The target is an HPt domain-containing protein from Gammaproteobacteria bacterium RIFCSPLOWO2_02_FULL_56_15, and the binder is a nanobody.

Target sequence: MSNSKIPVTIDIDLEDLIPGFLTNRGKDLGTLRNALECSDFPVMQSIGHSLKGVGGGYGFDRMSEIGAAIENAARIKNVEQLKELIENYSDYLTRVEVRFE

Starting nanobody, the first template: QVQLVESGGGLVQAGDSLTLSCAASGRSLSRFDRGWFRQHPGKEREFVASINSSGSSTYYADSVKGRFTISRDDVKNMVYLQMNSLKPEDTAVYYCAAILAPIGITNADEYDYWGQGTQVTVSS

Predicted structure:
């Protein structure tokens, strides 16, 4: 069932950064949706690039994969793929569950 | 808690050189990319330079390419900005920052740790 959580284990030393990180990721979703409506492919490409980088750096590997896919889809202006990817990103954010160790 | 402290700012003449330093404490930042931003009066912070965690890749704003050099010393937990051929347009408050991402990120809102800033003033 699609309501399962996606665990992400993060070093406890980074705990103080996670709320701000996730807040920025929610803002990215809003910006992506607006950019899609406006056919602003450069903005979507830029956000995809950022998600790839910060997702990978913080250990959110699925986020990094989604970001890379958005960057590529925006580069080639594949609107149908972008619609799907942005919804995948939204679903991911709803399901991610951060654990610290 | 992590603290970044810039030093080395001051008043210089156009054409002069300055070296800014950024001391980090509270944790090792060896896995972080380190960067420098600057803020002109009444404007948003703008990207100046960054260096990745291994030191193998550097990125520069076009306005400073060829004149500024970023470097890092992870043993001392330091990052540096060597500024040569300074212009009045380089006058700004300079901030060091750190982000946990291995690809050159220029958006200030993504950076996790920030210093308080050091003033650089270049007179003509």
């Amino acid at each position: 069932m699609s309501n399962s959580k996606i665990p992400v284990t993060i070093d406890i030393d980074l705990e103080d950064l996670i709320p701000g990180f996730l807040t920025n990721r929610g803002k990215d979703l809003g910006t992506l949706r607006n950019a899609l409506e406006c056919s602003d492919f450069p903005v979507m490409q830029s956000i995809g690039h950022s998600l790839k980088g910060v997702g990978g750096g913080y250990g959110f590997d699925r986020m990094s994969e989604i970001g890379a896919a958005i960057e590529n889809a925006a580069r080639i202006k594949n609107v149908e793929q972008l619609k799907e990817l942005i919804e995948n990103y939204s679903d991911y954010l709803t399901r991610v569950e951060v654990r610290f160790e | 808690q992590v603290q970044l402290v810039e030093s080395g700012g001051g008043l210089v003449q156009a054409g002069d050189s300055l070296t800014l330093s950024c001391a980090a404490s509270g944790r090792s930042l060896s896995r972080f990319d380190r960067g420098w931003f600057r803020q002109h009066p009444g404007k948003e912070r703008e990207f100046v330079a960054s260096i990745n965690s291994s030191g193998s890749s550097t990125y520069y704003a076009d306005s400073v390419k060829g004149r500024f050099t970023i470097s890092r010393d992870d043993v001392k937990n330091m990052v540096y900005l060597q500024m040569n051929s300074l212009k009045p347009e380089d006058t700004a408050v300079y901030y060091c920052a750190a982000i946990l991402a291995p690809i050159g990120i220029t958006n200030a809102d993504e950076y996790d740790y920030w210093g308080q800033g050091t003033q650089v003033t270049v007179s003509s």

Both chains are numbered sequentially from the first residue shown. Every structure and outcome here is computed; none has been tested at the bench.

Trial 1 combines three edits, R27G and F32G in CDR1 and E110K in CDR3. Together they are predicted to destabilize the complex, so the template stays. In it, the side chain of R27 hydrogen-bonds to the backbone of the target's D13, F32 lightly touches L14, and E110 forms a salt bridge with R25. The model finds no settled placement for the replacements. K110 would set positive charge against R25, a likely part of the loss, though the three edits cannot be separated.

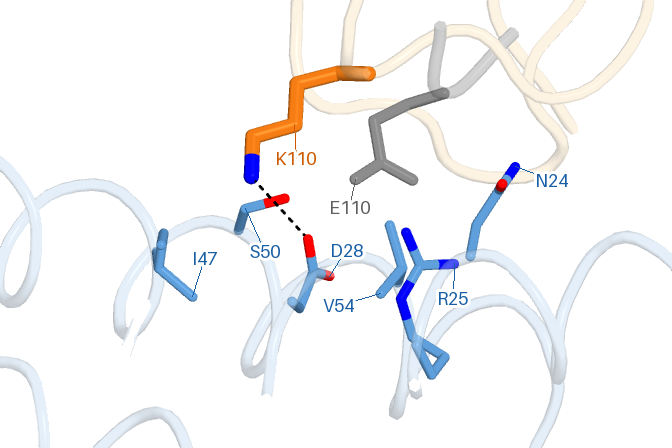
E110K, with the old side chain in gray, the new one in orange and the target's residues, including R25 and D28, in blue. The close-ups each come from a single predicted structure, whose polar contacts are dashed; a bond that most other predictions lack is treated as absent in the text.

Trial 2 makes one edit in CDR1, F32E. The variant is less likely to bind, by the model, and is not carried forward. F32 makes only slight contact with the target's L14, and E32 has no reliable position. A negative charge is probably a poor exchange for an aromatic ring beside leucine.

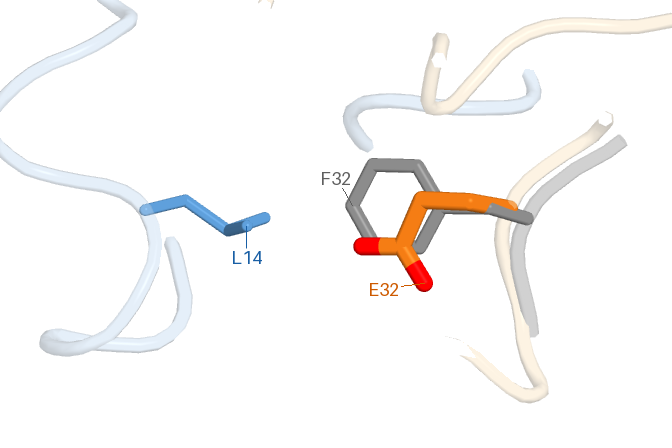
F32E beside the target's L14.

Trial 3 tries F32N at the same position. It too is expected to be a weaker binder, and the template is kept. Asparagine carries no charge, yet its contacts also go unresolved. Its polar side chain presumably suits the neighborhood of the target's L14 less well than phenylalanine does.

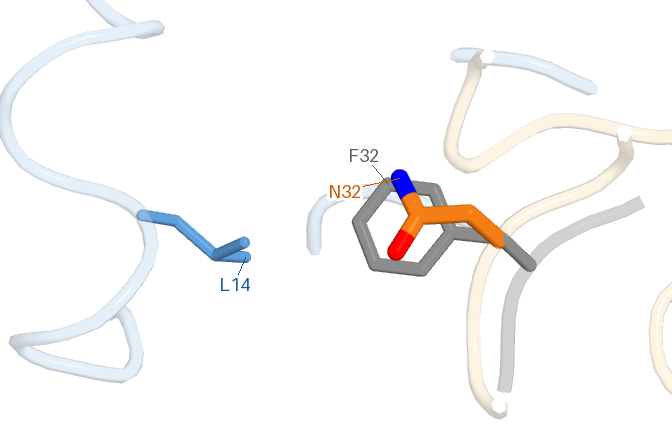
F32N beside the target's L14.

Trial 4 moves to CDR3 with L100I. The model sees no real difference in binding, and the template is retained. L100 packs on the target's L14, G57 and Y58; I100 keeps G57 and Y58 but loses L14. The two side chains are equally greasy and similar in size, which may be why so little changes.

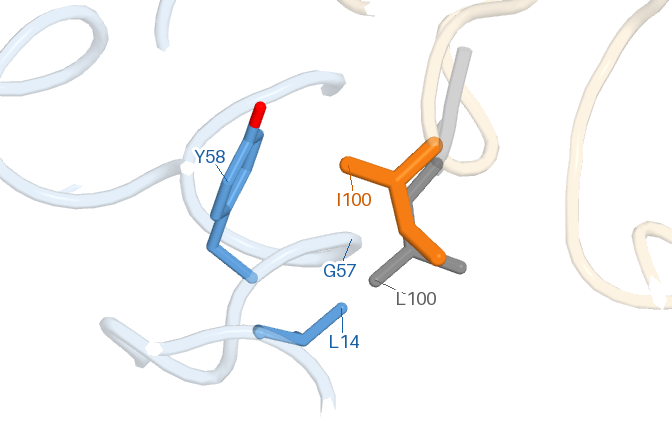
L100I against the target's L14, G57 and Y58.

Trial 5 places proline at the same position, L100P. Predicted stability is again about level, so the template does not change. This time the contacts offer no explanation: the leucine's packing on L14, G57 and Y58 is clear, but the proline's position is uncertain.

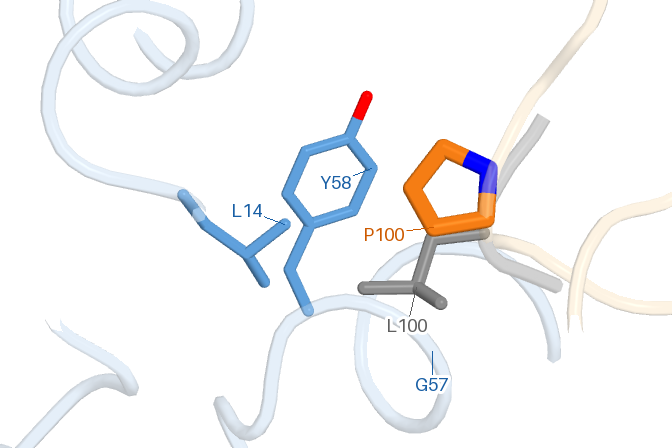
L100P against the target's L14, G57 and Y58.

Trial 6 joins R27Y and R31K in CDR1 with Y113R in CDR3. The trio is predicted to destabilize the complex and is set aside. The template's R27 hydrogen-bonds to the backbone of the target's D13, R31 pairs with the acidic D11, and Y113 packs on L17. None of these contacts can be confirmed in the variant. R27Y removes a positive charge from an acidic stretch, a plausible cost, but the trial does not isolate it.

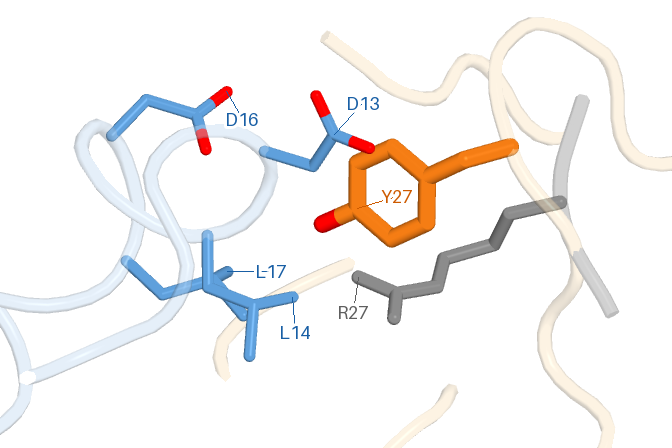
R27Y near the target's D13, L14, D16 and L17.

Trial 7 makes the single CDR3 edit A101S. The variant is predicted to stabilize the complex and becomes the new template. A101 packs on the target's V54; S101 instead packs on G53, and its side chain hydrogen-bonds to that glycine's backbone. Nearby, the binder's I99 and E110 now pack on V54, and the backbone of G104 hydrogen-bonds to H49. The likely advantage is a hydroxyl that can hydrogen-bond where alanine's methyl cannot.

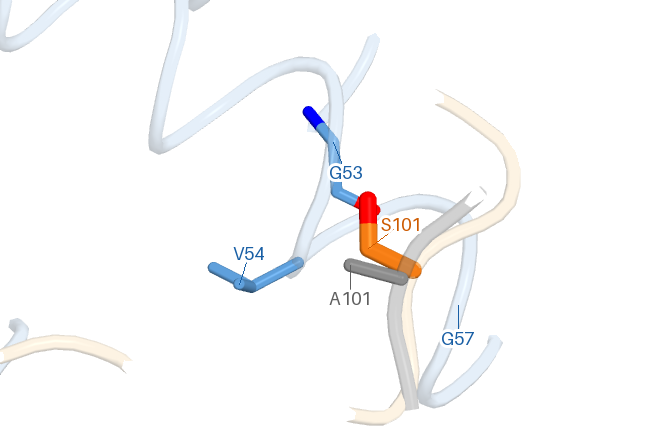
A101S near the target's G53, V54 and G57.

Trial 8 changes three CDR3 residues: L100Y, S101V and D112L. The combination is less likely to bind, by the model, so S101 and its neighbors remain. L100 packs on the target's L14, G57 and Y58; S101 hydrogen-bonds to G53; D112 hydrogen-bonds to Y58 and packs on L17. The new side chains have no dependable placement. Valine cannot replace serine's side-chain hydrogen bond, which may contribute, but blame cannot be divided.

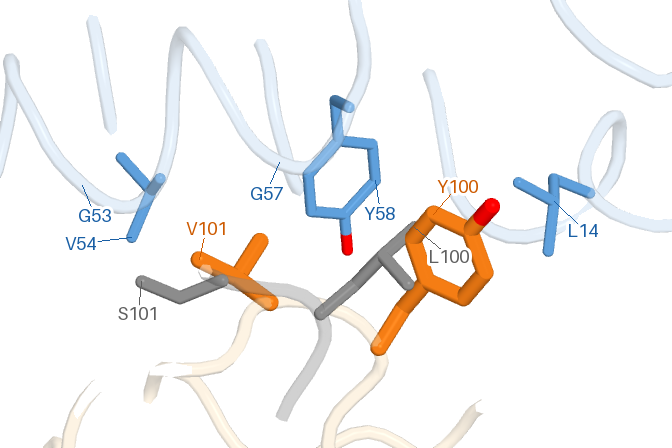
L100Y and S101V near the target's L14, G53, V54, G57 and Y58.

Trial 9 pairs F32R in CDR1 with P102I and I105V in CDR3. Together they are expected to make a far weaker binder, and the template stands. Here F32 packs on the target's L17, P102 packs on G53, and I105 lies lightly against H49, S50 and G53. The variant's contacts are unresolved. Putting a charged arginine next to L17 is one possible cause among three edits.

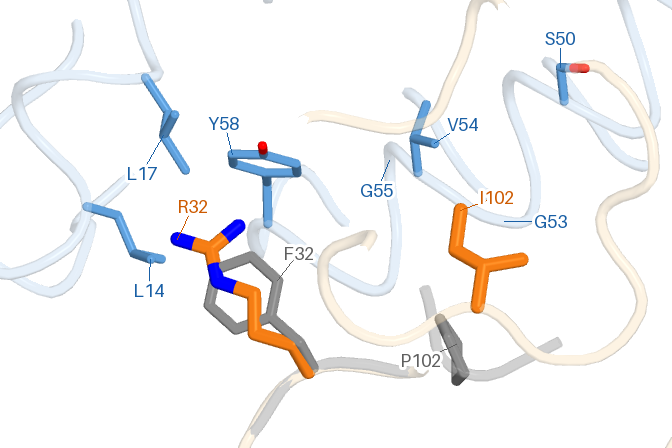
P102I and F32R, laid onto the earlier design's pose, near target residues including L14, L17 and G53.

Trial 10 enlarges a CDR3 side chain with I103F. This one edit is predicted to destabilize the complex severely, and it is rejected. I103 packs on the target's H49, K52 and G53, whereas F103 finds no convincing position. The bulkier ring may simply not fit where isoleucine does.

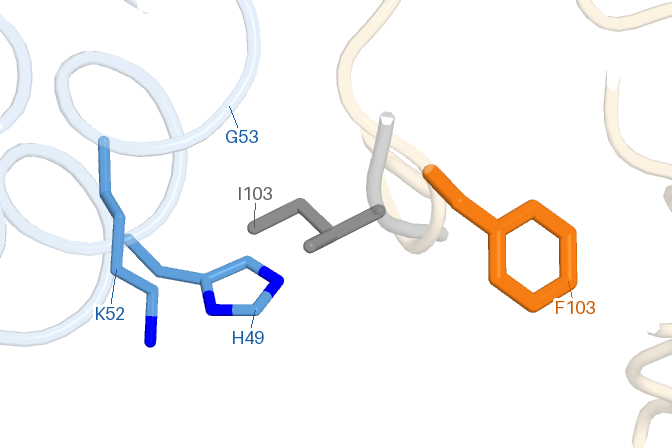
I103F, laid onto the earlier design's pose, near the target's H49, K52 and G53.

Trial 11 brings together S28T in CDR1 with S101P and D112G in CDR3. The outcome is predicted to be about even, and the template is unchanged. Position 28 has no steady target contact before or after. P101 loses serine's contacts with the target's G53, and G112 gives up the hydrogen bond to Y58 and most of the packing on L17. I99 and I103 lose contacts too, but Y113 gains a hydrogen bond to D16, which may offset some of the loss.

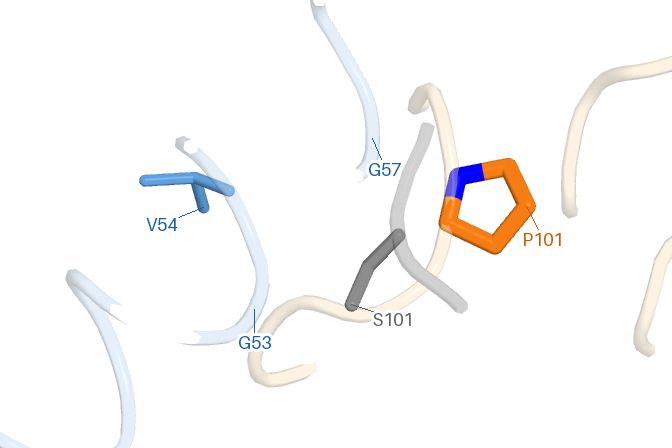
S101P near the target's G53, V54 and G57.

Trial 12 combines F32Y in CDR1 with L100I and Y113T in CDR3. The set is expected to be a weaker binder and goes no further. In the template, F32 and Y113 both pack on the target's L17, while L100 covers L14, G57 and Y58; the variant's contacts are not resolved. L100I alone made little difference in an earlier template, so suspicion leans toward the other two edits. Threonine, small and without a ring, would offer L17 less to pack against.

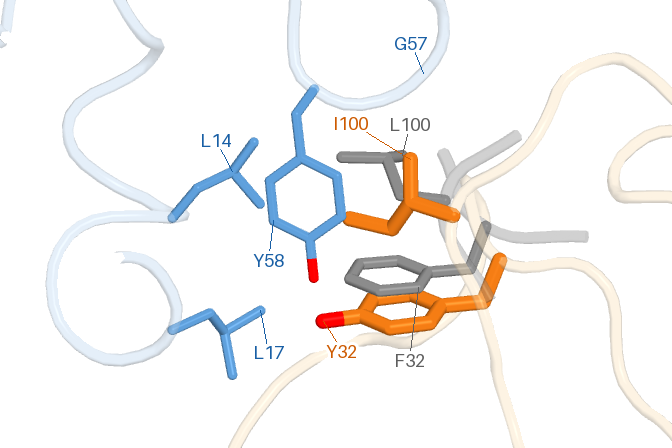
L100I and F32Y near the target's L14, L17, G57 and Y58.

Trial 13 tests F32S by itself. It is much less likely to bind, by the model, and F32 is kept. The phenylalanine packs on the target's L17; the serine has no trustworthy pose. A small polar side chain probably cannot supply the same hydrophobic contact.

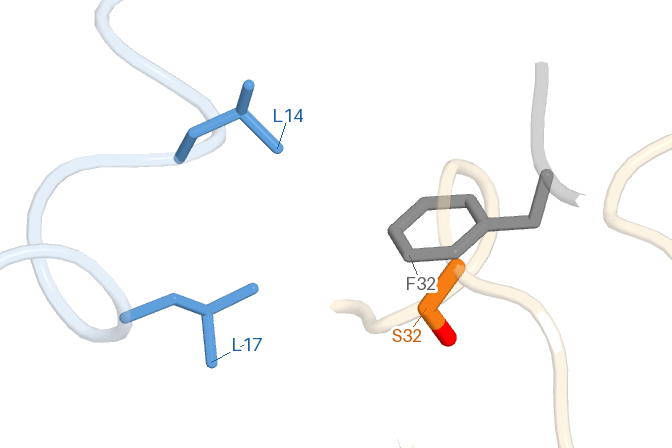
F32S near the target's L14 and L17.

Trial 14 returns to position 103 in CDR3 with I103T. The complex is predicted to be less stable, and isoleucine stays. I103 packs on the target's H49, K52 and G53, contacts that cannot be confirmed for T103. Threonine is smaller and more polar, so it likely packs less well here.

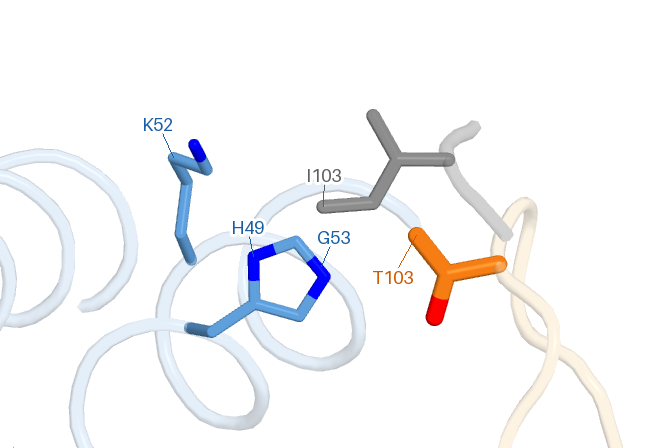
I103T near the target's H49, K52 and G53.

Trial 15 trims a CDR3 side chain with I99V. The edit is expected to give a stronger binder, and V99 enters the template. I99 packs on the target's V54, while the shorter V99 only grazes it. The binder's I105 now packs on V54 instead, so hydrophobic cover is passed along rather than lost. That exchange alone does not fully account for the gain.

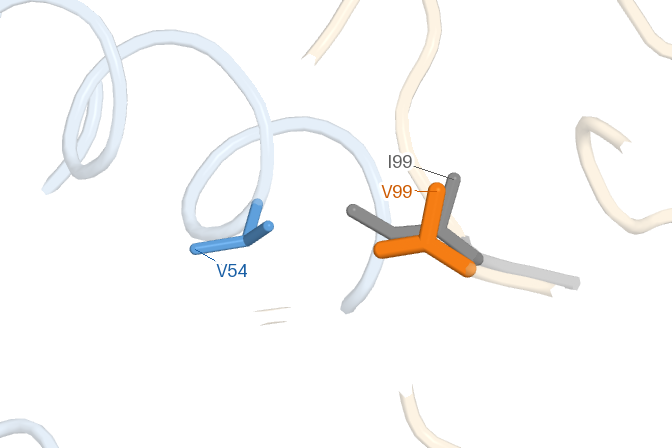
I99V beside the target's V54.

Trial 16 shortens L100 with L100A. Binding is predicted to be far weaker, so the leucine remains. L100 packs on the target's L14, G57 and Y58, and A100 has no assured placement among them. Alanine's small methyl probably leaves much of that hydrophobic surface uncovered.

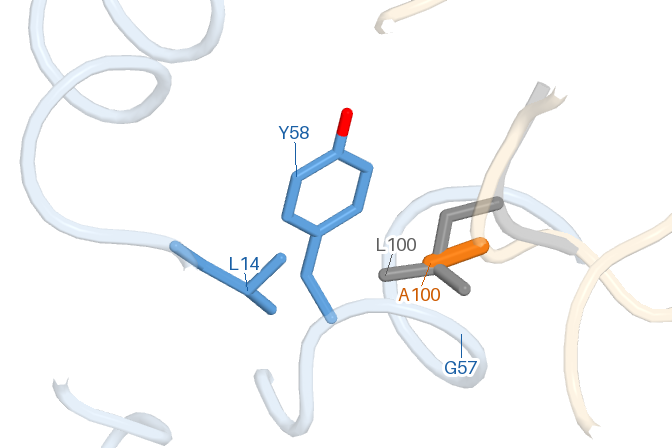
L100A near the target's L14, G57 and Y58.

Trial 17 unites S28T and D33T in CDR1 with I105H in CDR3. The trio is predicted to stabilize the complex strongly and becomes the template. Positions 28 and 33 have no steady target contact before or after. At 105, packing moves from the target's V54 to H49. Elsewhere, the backbone of Q1 hydrogen-bonds to D16, R27 packs on L17, and E110 exchanges its salt bridge with R25 for a hydrogen bond to S46; F32 and P102 lose their packing. Histidine's aromatic ring may suit H49, but no variant isolates its effect.

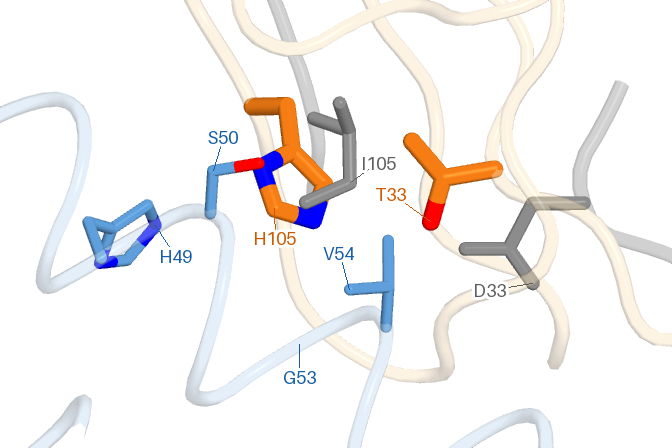
I105H and D33T near the target's H49, S50, G53 and V54.

The last template is the best design overall, carrying S28T, D33T, I99V, A101S and I105H, and it is predicted to bind far more strongly than the starting nanobody.

Final nanobody: QVQLVESGGGLVQAGDSLTLSCAASGRTLSRFTRGWFRQHPGKEREFVASINSSGSSTYYADSVKGRFTISRDDVKNMVYLQMNSLKPEDTAVYYCAAVLSPIGHTNADEYDYWGQGTQVTVSS

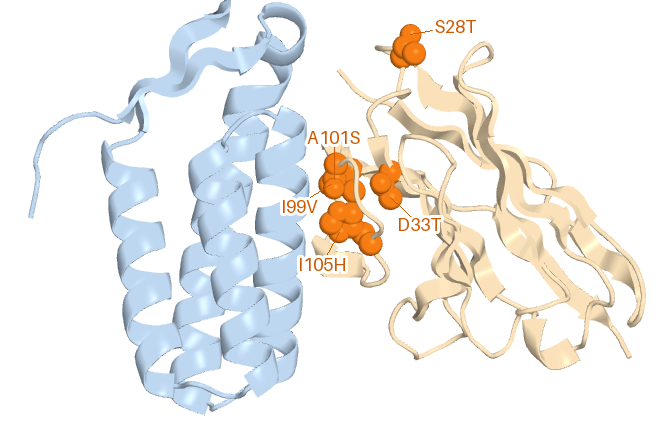
The whole final complex, target in pale blue and binder in pale orange, with side chains that differ from the start as orange spheres.

The predictions favor a binder that meets this target with two loops. From CDR1, positive charge faces the acidic residues D11, D13 and D16: in the final model R27 pairs with D13 and D16, and R31 with D11. Replacements at both positions were tried only in losing combinations, so keeping these arginines is sensible rather than proven. Position 32 favors phenylalanine. Glutamate, asparagine and serine each do worse alone, even though the final model no longer shows F32 packing on the target.

In CDR3, position 100 wants a hydrophobic side chain with enough bulk to cover L14, G57 and Y58. Isoleucine is about as good as leucine, alanine is far worse, and proline's level result remains unexplained. Position 101 favors a small side chain that can hydrogen-bond to the backbone of G53, as serine does. Position 103 needs isoleucine's compact, greasy shape against H49, K52 and G53; phenylalanine and threonine both fail in the model. Valine is preferred at 99, and histidine at 105 is promising but untested alone.

Acidic side chains at 110 and 112 suit the neighborhood of R25: in the final model D112 holds the salt bridge and E110 hydrogen-bonds to S46. Here too the evidence comes only from combinations, and D112G sat in one that broke even. What the predictions advise against most clearly is polar or charged replacement of F32, cutting L100 back to alanine, and changing the size or polarity of I103.